Researcher: A tryptophan on one of the target's strands stands out at this site. The target is small ribosomal subunit protein bS6 from Flavobacteriales, and the binder is an antibody Fv, numbered sequentially along each chain.

The target sequence is: MSHYESMFILNPALSEPQVKDAIKKYEDFLKSKGCNIVDVENWGLKKLAYKIQNKLSGFYALIDFEFDGSYENIINLYETELKRDERVMRYLNVSLDKDANAWAVKRRNKLKKEKL

The starting design is: VH: QVQLVQSGAEVKKPGASVKVSCKASGYTFEDDGISWVRQAPGQGIEWMGWIQLDDGETNYAQKVQGRVTMTTDRSTSTAYMDLRSLRSDDTAVYYCARLEQIDILGLKFYGLFDVWGQGTTVTVSS VL: DVVMTQSPLSLPVTLGQPASISCRSSQSIPRILAWLLWNWFQQRPGQSPRRLIYKVSTRSSGVPDRFSGSGSGTDFTLKISRVEAEDVGFYYCMQGKQSTATFGGGTKVEIK

The predicted pose of the binder on its target:
Amino acid sequence: MSHYESMFILNPALSEPQVKDAIKKYEDFLKSKGCNIVDVENWGLKKLAYKIQNKLSGFYALIDFEFDGSYENIINLYETELKRDERVMRYLNVSLDKDANAWAVKRRNKLKKEKL
Amino acid sequence: QVQLVQSGAEVKKPGASVKVSCKASGYTFEDDGISWVRQAPGQGIEWMGWIQLDDGETNYAQKVQGRVTMTTDRSTSTAYMDLRSLRSDDTAVYYCARLEQIDILGLKFYGLFDVWGQGTTVTVSS
Amino acid sequence: DVVMTQSPLSLPVTLGQPASISCRSSQSIPRILAWLLWNWFQQRPGQSPRRLIYKVSTRSSGVPDRFSGSGSGTDFTLKISRVEAEDVGFYYCMQGKQSTATFGGGTKVEIK
Repeated sequence: MSHYESMFILNPALSEPQVKDAIKKYEDFLKSKGCNIVDVENWGLKKLAYKIQNKLSGFYALIDFEFDGSYENIINLYETELKRDERVMRYLNVSLDKDANAWAVKRRNKLKKEKL
Repeated sequence: QVQLVQSGAEVKKPGASVKVSCKASGYTFEDDGISWVRQAPGQGIEWMGWIQLDDGETNYAQKVQGRVTMTTDRSTSTAYMDLRSLRSDDTAVYYCARLEQIDILGLKFYGLFDVWGQGTTVTVSS
Repeated sequence: DVVMTQSPLSLPVTLGQPASISCRSSQSIPRILAWLLWNWFQQRPGQSPRRLIYKVSTRSSGVPDRFSGSGSGTDFTLKISRVEAEDVGFYYCMQGKQSTATFGGGTKVEIK
């Protein structure tokens, strides 16, 4: 059983219905691939610590999902859909079946180096 | 070696103010933050607030909102916590701790508290 | 308004025996955030707190491997596999957030 958390930022210019539609699209996409949706969180509009696509804010959403099997193709397809979507400014998908702590440490060290 | 060194113990009367200092050494006093907590006698740790060093942004716990001011002096690498209108239940050991900012997808989060000061005892009594 | 509940409040342990401290958050935390924001602190008698564990399960530098952390969702655990005399003191869980930090109420570990 593979378990992922997907967090993504949507364009702040979207209306509330458009935000809900975007989140629904990705929830439905994952369901269509046989994933079980564990949780969906709409965090609303947040101020960014730095500009992303020349924006200072964005709508944050999190989808917690799991799927049976070794089909890494599902994540690649999901990420392709996120990349194509002009409403999605950035995303971060993390596997919870692996040592996610090791991934988080590596990313944090990279960000700390860029600040120095 | 990274260190946080706090000012000495204080004895105050109710209604007075106290200003505790926290001097940093052994690291760049620029991108991190300082968090302040307190511990009343025989009690647990209570978070009071934090200040970011890069822009001076603060966030205070609701319980002390309106009575606390946190500031920094970059030239001396010192953070300050000023608590006003002291009451007897403000009697505690006050600690500063280094706050590391963590970026997750453009959001800042505050955690890690990896270096702590030695504590400053503040006693409020009539 | 997250509440962190630790148990037990007092934990007398025989030297060399294991100890386990639980911390429950009133709100489930996404695992991405728990990895970065969940900490355990030790406060020995007369000393300031020190960080033992961060990111749920990562030991801080200089912390012996008898300390381990685990958990997800609402439930997190600190374990000491073989308690030593120097482990006496208070232990606190802490959850950082975007704008606040919340500590558990503490657990006193003492040798019987």

Modeller: That residue is target Trp43. All structures and outcomes here come from computed predictions of the interface, with nothing measured in a lab.

Researcher: What happens with light Arg31→Trp in CDR-L1, together with light Leu36→Met in the framework?

Modeller: The mutant underperforms the starting design in silico. Originally, light Arg31 rests against target Leu96 and hydrogen-bonds through its backbone to Glu5, while light Leu36 grazes Ala104. The mutant has no reliable pose. A rigid indole may fit poorly where flexible arginine lies, but either substitution could be responsible.

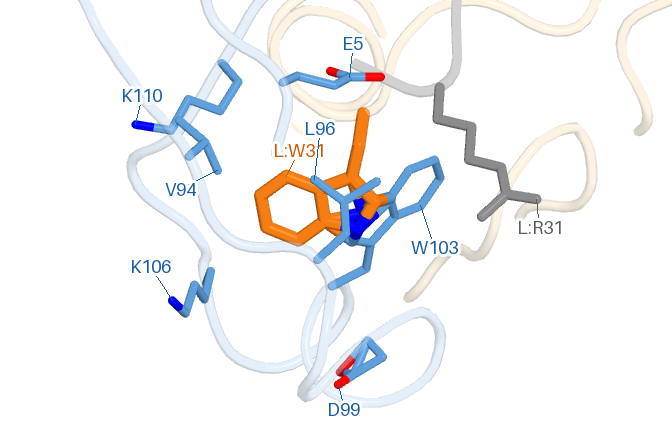
Light Arg31→Trp is shown near target Glu5, Val94 and Leu96, with the old side chain gray, the new one orange and target residues blue. These views use one predicted model apiece and draw its polar contacts as dashes; the text counts only contacts that most of the models share.

Researcher: And heavy Asp103→Pro, in CDR-H3?

Modeller: In silico it underperforms the start. The aspartate lies against target Tyr50 and hydrogen-bonds to it; with proline, the binding mode is uncertain. Proline restricts the backbone and lacks an amide hydrogen, which may disturb the loop's shape.

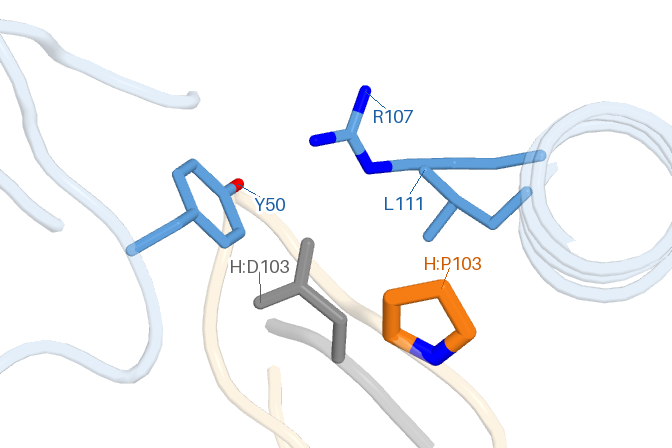
Heavy Asp103→Pro is overlaid on the earlier pose, near target Tyr50, Arg107 and Leu111.

Researcher: How about heavy Asp31→Tyr in CDR-H1 with light Leu33→Trp in CDR-L1?

Modeller: This pair underperforms the start in silico. Heavy Asp31 has no stable target contact at this stage, whereas light Leu33 sits against target Trp43. Crowding there by a larger ring is plausible, but the mutant's placement is unclear and the two effects cannot be separated.

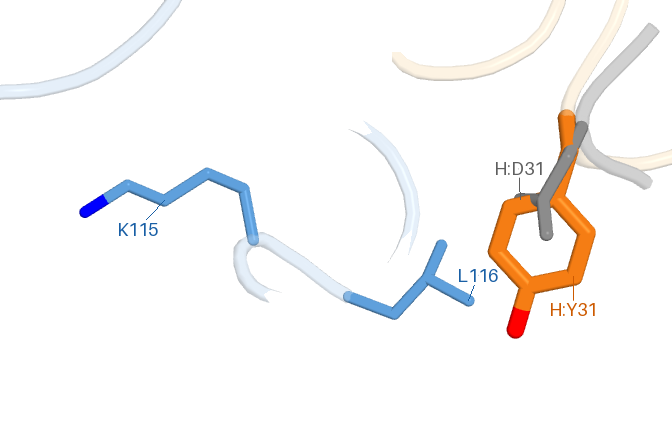
Heavy Asp31→Tyr is shown with target Lys115 and Leu116.

Researcher: What of heavy Leu105→Tyr in CDR-H3, plus light Thr58→Asp in the framework?

Modeller: The mutant underperforms the start by a wide margin in silico. Heavy Leu105 nestles among target Met7, Ile9, Tyr60, Arg90, Tyr91 and Leu92, all on strands, and its backbone hydrogen-bonds to Tyr60. Light Thr58 makes no lasting contact. No dependable pose emerges. Tyrosine may be too long and polar for that largely hydrophobic pocket, though the light substitution could contribute.

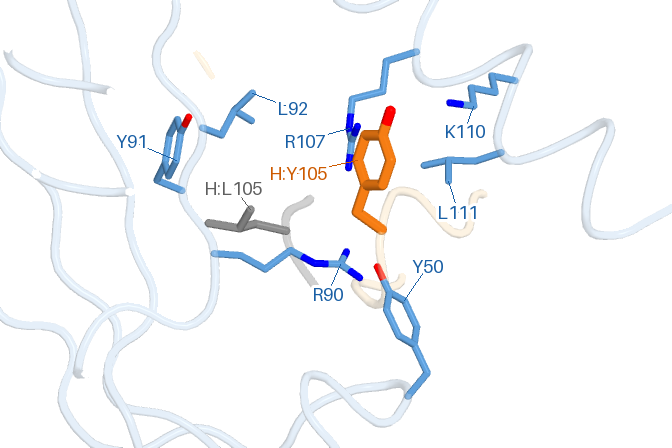
Heavy Leu105→Tyr is overlaid on the earlier pose, near target Arg90, Tyr91 and Leu92.

Researcher: What does light Trp35→Arg do in the framework?

Modeller: It roughly matches the start in silico and is not kept. The tryptophan only brushes target Asn101 and Ala104. Arginine instead hydrogen-bonds to the backbone of target Leu96 and leans on Ala100, while heavy Ile104 gains contact with target Trp103. These new contacts bring no clear predicted benefit.

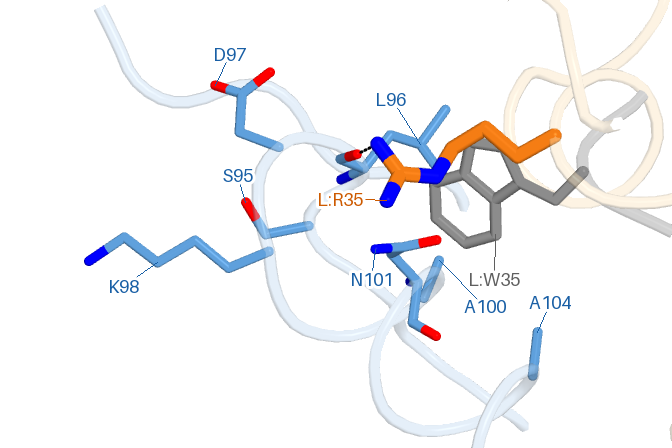
Light Trp35→Arg is shown with target Leu96, Ala100, Asn101 and Ala104.

Researcher: And heavy Leu107→Ile, in CDR-H3?

Modeller: That underperforms the start in silico. Leucine fits against target Trp43, Lys46 and Tyr60, while the isoleucine mutant cannot be placed with confidence. The two are equally large, but isoleucine branches closer to the backbone, so shape probably matters here.

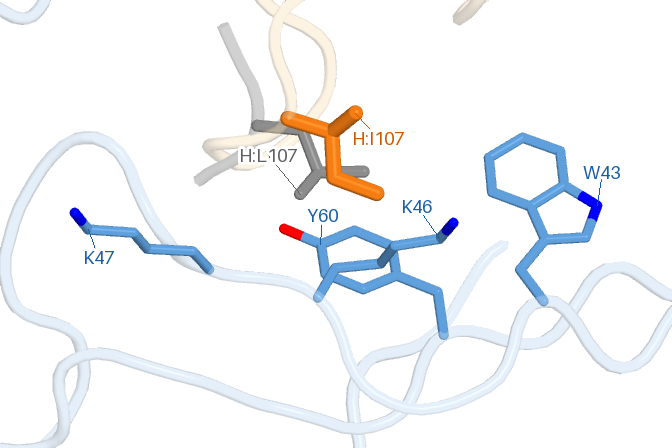
Heavy Leu107→Ile is shown with target Trp43, Lys46 and Tyr60.

Researcher: What about heavy Leu105→Val?

Modeller: In silico, it greatly underperforms the start, and no trustworthy pose remains. Valine is shorter and probably cannot fill the pocket around target Met7, Ile9 and Leu92. Alongside the tyrosine mutant, this suggests a pocket closely matched to leucine.

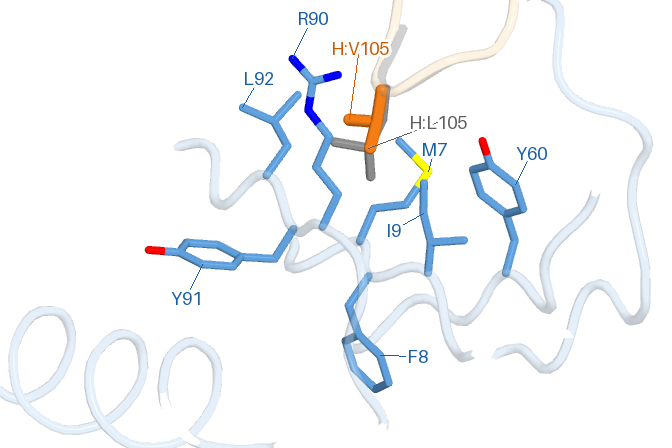
Heavy Leu105→Val is shown with target Met7, Ile9, Tyr60 and Leu92.

Researcher: Suppose heavy Ile104→Asp, in CDR-H3, comes with light Trp35→Arg?

Modeller: The combination heavily underperforms the start in silico. Heavy Ile104 normally touches target Met7, and the mutant has no settled pose. Since light Trp35→Arg alone is about neutral, the aspartate is the likelier cause, presumably because a charge is costly to bury against methionine.

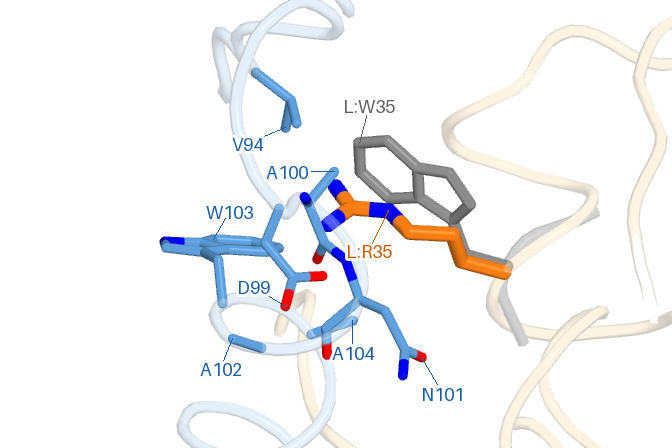
Light Trp35→Arg is overlaid on the earlier pose, near target Ala100, Asn101 and Ala104.

Researcher: How does heavy Asp103→Ile fare?

Modeller: It outperforms the start in silico and becomes the running best. The hydrogen bond and packing with target Tyr50 give way to contact with neighbouring Ala49, and the pose shifts. That hydrogen bond therefore looks dispensable. A nonpolar side chain may suit this target loop, provided the backbone is spared proline's constraints.

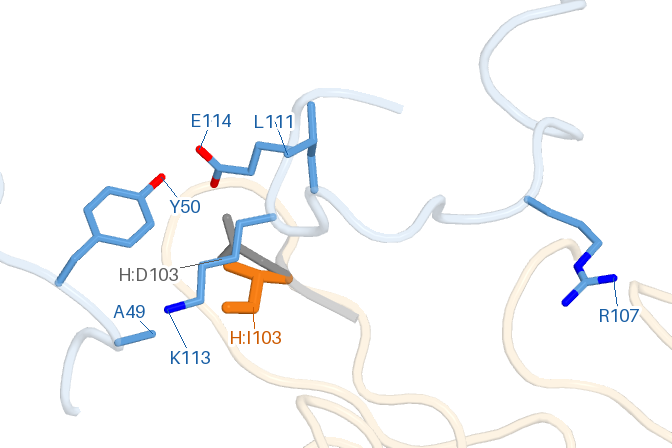
Heavy Asp103→Ile is shown with target Ala49, Tyr50 and Arg107.

Researcher: On that background, what about heavy Leu107→Ile with light Ser28→Ala in CDR-L1?

Modeller: The mutant underperforms the running best severely in silico. Its pose is unresolved, leaving no assurance of the packing that leucine makes with target Trp43, Lys46 and Tyr60. Light Ser28 has no steady contact to lose. The isoleucine is suspect from its earlier result, though the alanine may add to the drop.

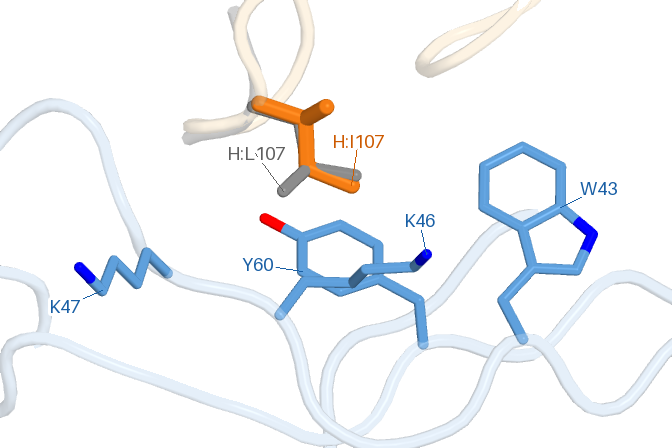
Heavy Leu107→Ile is shown beside target Trp43, Lys46, Lys47 and Tyr60.

Researcher: And heavy Ile103→Leu with heavy Gly106→Leu, both in CDR-H3?

Modeller: Together they outperform the running best in silico, and both are carried forward. Heavy Leu103 keeps the contact with target Ala49, reaches Lys110 and forms a backbone-to-backbone hydrogen bond with Val105. Heavy Leu106 retains glycine's backbone bond to target Ala49 and adds a side chain against Leu48, Tyr50 and Ile52.

The pose moves again: heavy Gln101 meets target Arg107, and light Trp35 leaves target Asn101 and Ala104. Covering the hydrophobic loop plausibly helps, but neither leucine can be credited alone.

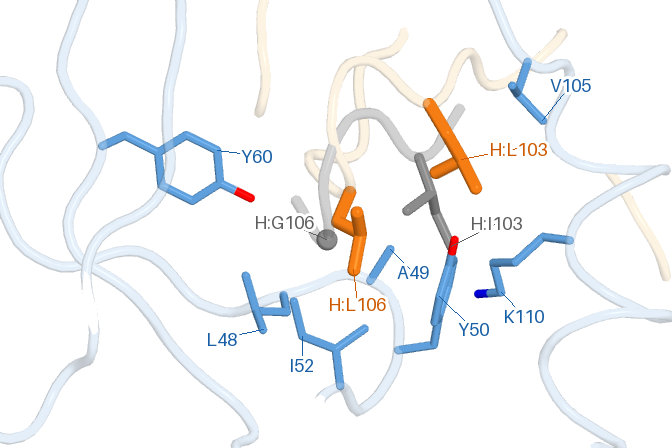
Heavy Gly106→Leu and Ile103→Leu are shown with target Leu48, Ala49, Tyr50, Ile52 and Val105.

Researcher: What follows from heavy Gln52→Asp in CDR-H2 and heavy Gln101→Ile in CDR-H3?

Modeller: This mutant outperforms the running best in silico and replaces it. Heavy Gln52 has no regular partner, but aspartate forms a salt bridge with target Arg107, on a positively charged helix. Heavy Ile101 preserves glutamine's packing and backbone hydrogen bond with that arginine.

Nearby, heavy Asp54 gains contact with target Arg107, heavy Glu100 with Arg108, and heavy Ile104 with Ala104, while light Ile32 stops packing against target Glu5. Charge pairing is an attractive explanation, although the substitutions arrive together.

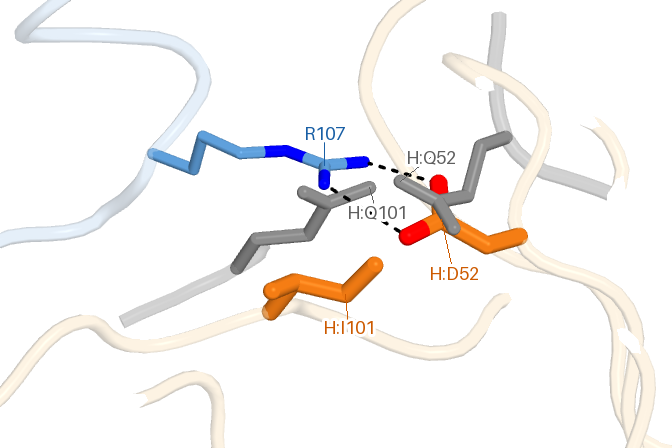
Heavy Gln101→Ile and Gln52→Asp are shown with target Arg107.

Researcher: What about light Ile29→Arg and light Arg31→Lys, in CDR-L1?

Modeller: In silico, they underperform the running best. Local contacts do not explain it: light position 29 has no steady partner either way, and lysine keeps arginine's contacts with target Glu5 and Leu96. The losses lie elsewhere, as heavy Asp31 and Asp32 release target Arg108, breaking a salt bridge, and heavy Asp54 leaves Arg107.

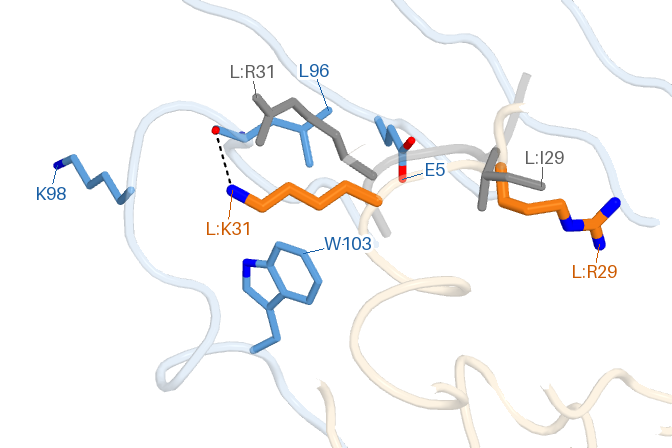
Light Arg31→Lys and Ile29→Arg are shown with target Glu5, Leu96, Lys98 and Trp103.

Researcher: And heavy Glu100→Val, in CDR-H3?

Modeller: Valine underperforms the running best in silico. Glutamate forms salt bridges with target Lys106 and Arg108, whereas valine only rests against Arg107. The surrounding acids trade partners: heavy Asp32 switches from target Arg108 to Arg107, heavy Asp52 does the reverse, and heavy Asp31 moves to target Asn109. The rearrangement apparently cannot make up for the missing charge.

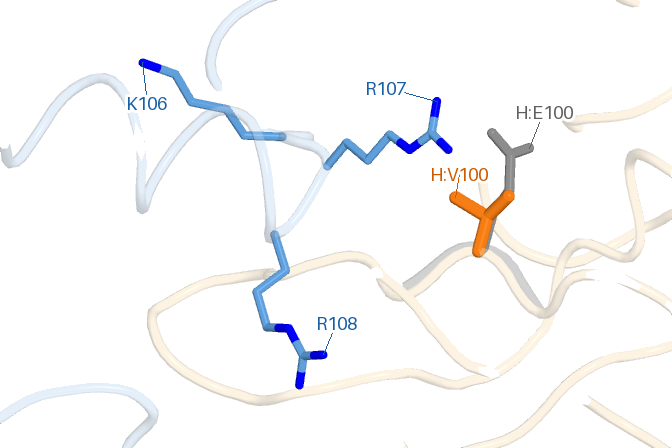
Heavy Glu100→Val is shown with target Lys106, Arg107 and Arg108.

Researcher: How does heavy Ile101→Asn compare?

Modeller: It underperforms the running best in silico. Isoleucine's packing and backbone bond with target Arg107 disappear, and asparagine merely skims Arg108. Heavy Asp52 and Asp54 also lose Arg107, although heavy Arg98 is no longer near the like-charged Arg108. Glutamine holds Arg107 too, so polarity alone is an unlikely cause; asparagine may offer too little carbon surface to support the arginine.

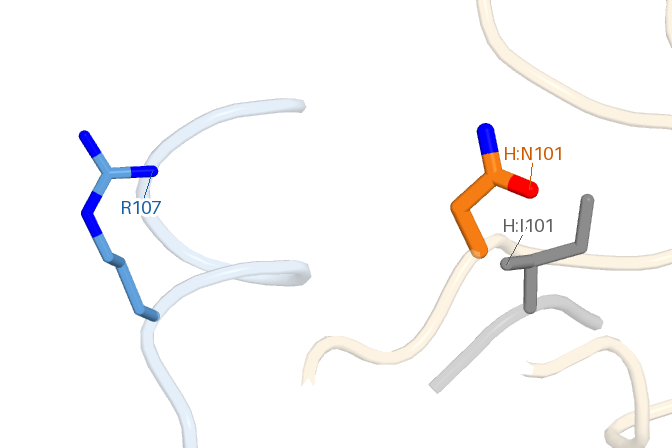
Heavy Ile101→Asn is shown with target Arg107.

Researcher: Which design is best overall?

Modeller: The one carrying heavy Gln52→Asp, Gln101→Ile, Asp103→Leu and Gly106→Leu, with the light chain unchanged. It far outperforms the start in silico, though its predicted interface is only moderately confident.

Its sequences are: VH: QVQLVQSGAEVKKPGASVKVSCKASGYTFEDDGISWVRQAPGQGIEWMGWIDLDDGETNYAQKVQGRVTMTTDRSTSTAYMDLRSLRSDDTAVYYCARLEIILILLLKFYGLFDVWGQGTTVTVSS VL: DVVMTQSPLSLPVTLGQPASISCRSSQSIPRILAWLLWNWFQQRPGQSPRRLIYKVSTRSSGVPDRFSGSGSGTDFTLKISRVEAEDVGFYYCMQGKQSTATFGGGTKVEIK

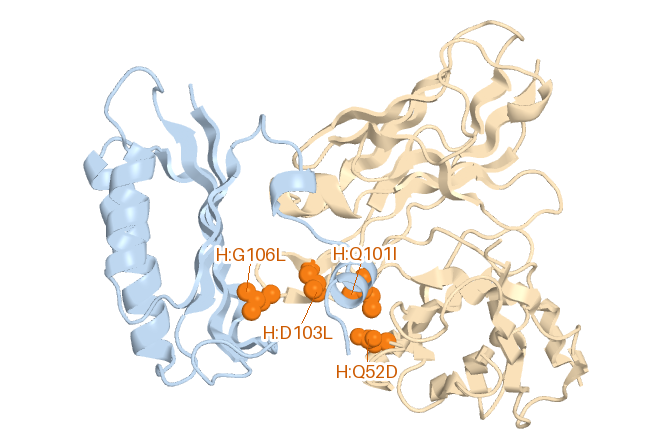
The whole final complex is shown with the target pale blue, the binder pale orange and side chains that differ from the start as orange spheres.

Researcher: So what does this target want from a binder?

Modeller: The predictions favor a hydrophobic CDR-H3 with acidic residues alongside. Heavy Leu105 fills the pocket around target Met7, Ile9 and Tyr60, heavy Leu107 lies against Trp43, and heavy Ile104 covers Met7 and Trp103. Leucines at heavy 103 and 106, favored as a pair, combine packing around target Ala49 with backbone hydrogen bonds. Light Pro30 through Leu33 extend the contact across the strands.

For the basic stretch from target Lys106 to Arg108, the predictions favor heavy Glu100, supported by Asp32 and Asp52, with Ile101 bracing target Arg107. They disfavor reshaping the leucines at heavy 105 and 107, proline at 103, valine at 100, asparagine at 101 and, probably, a negative charge at 104.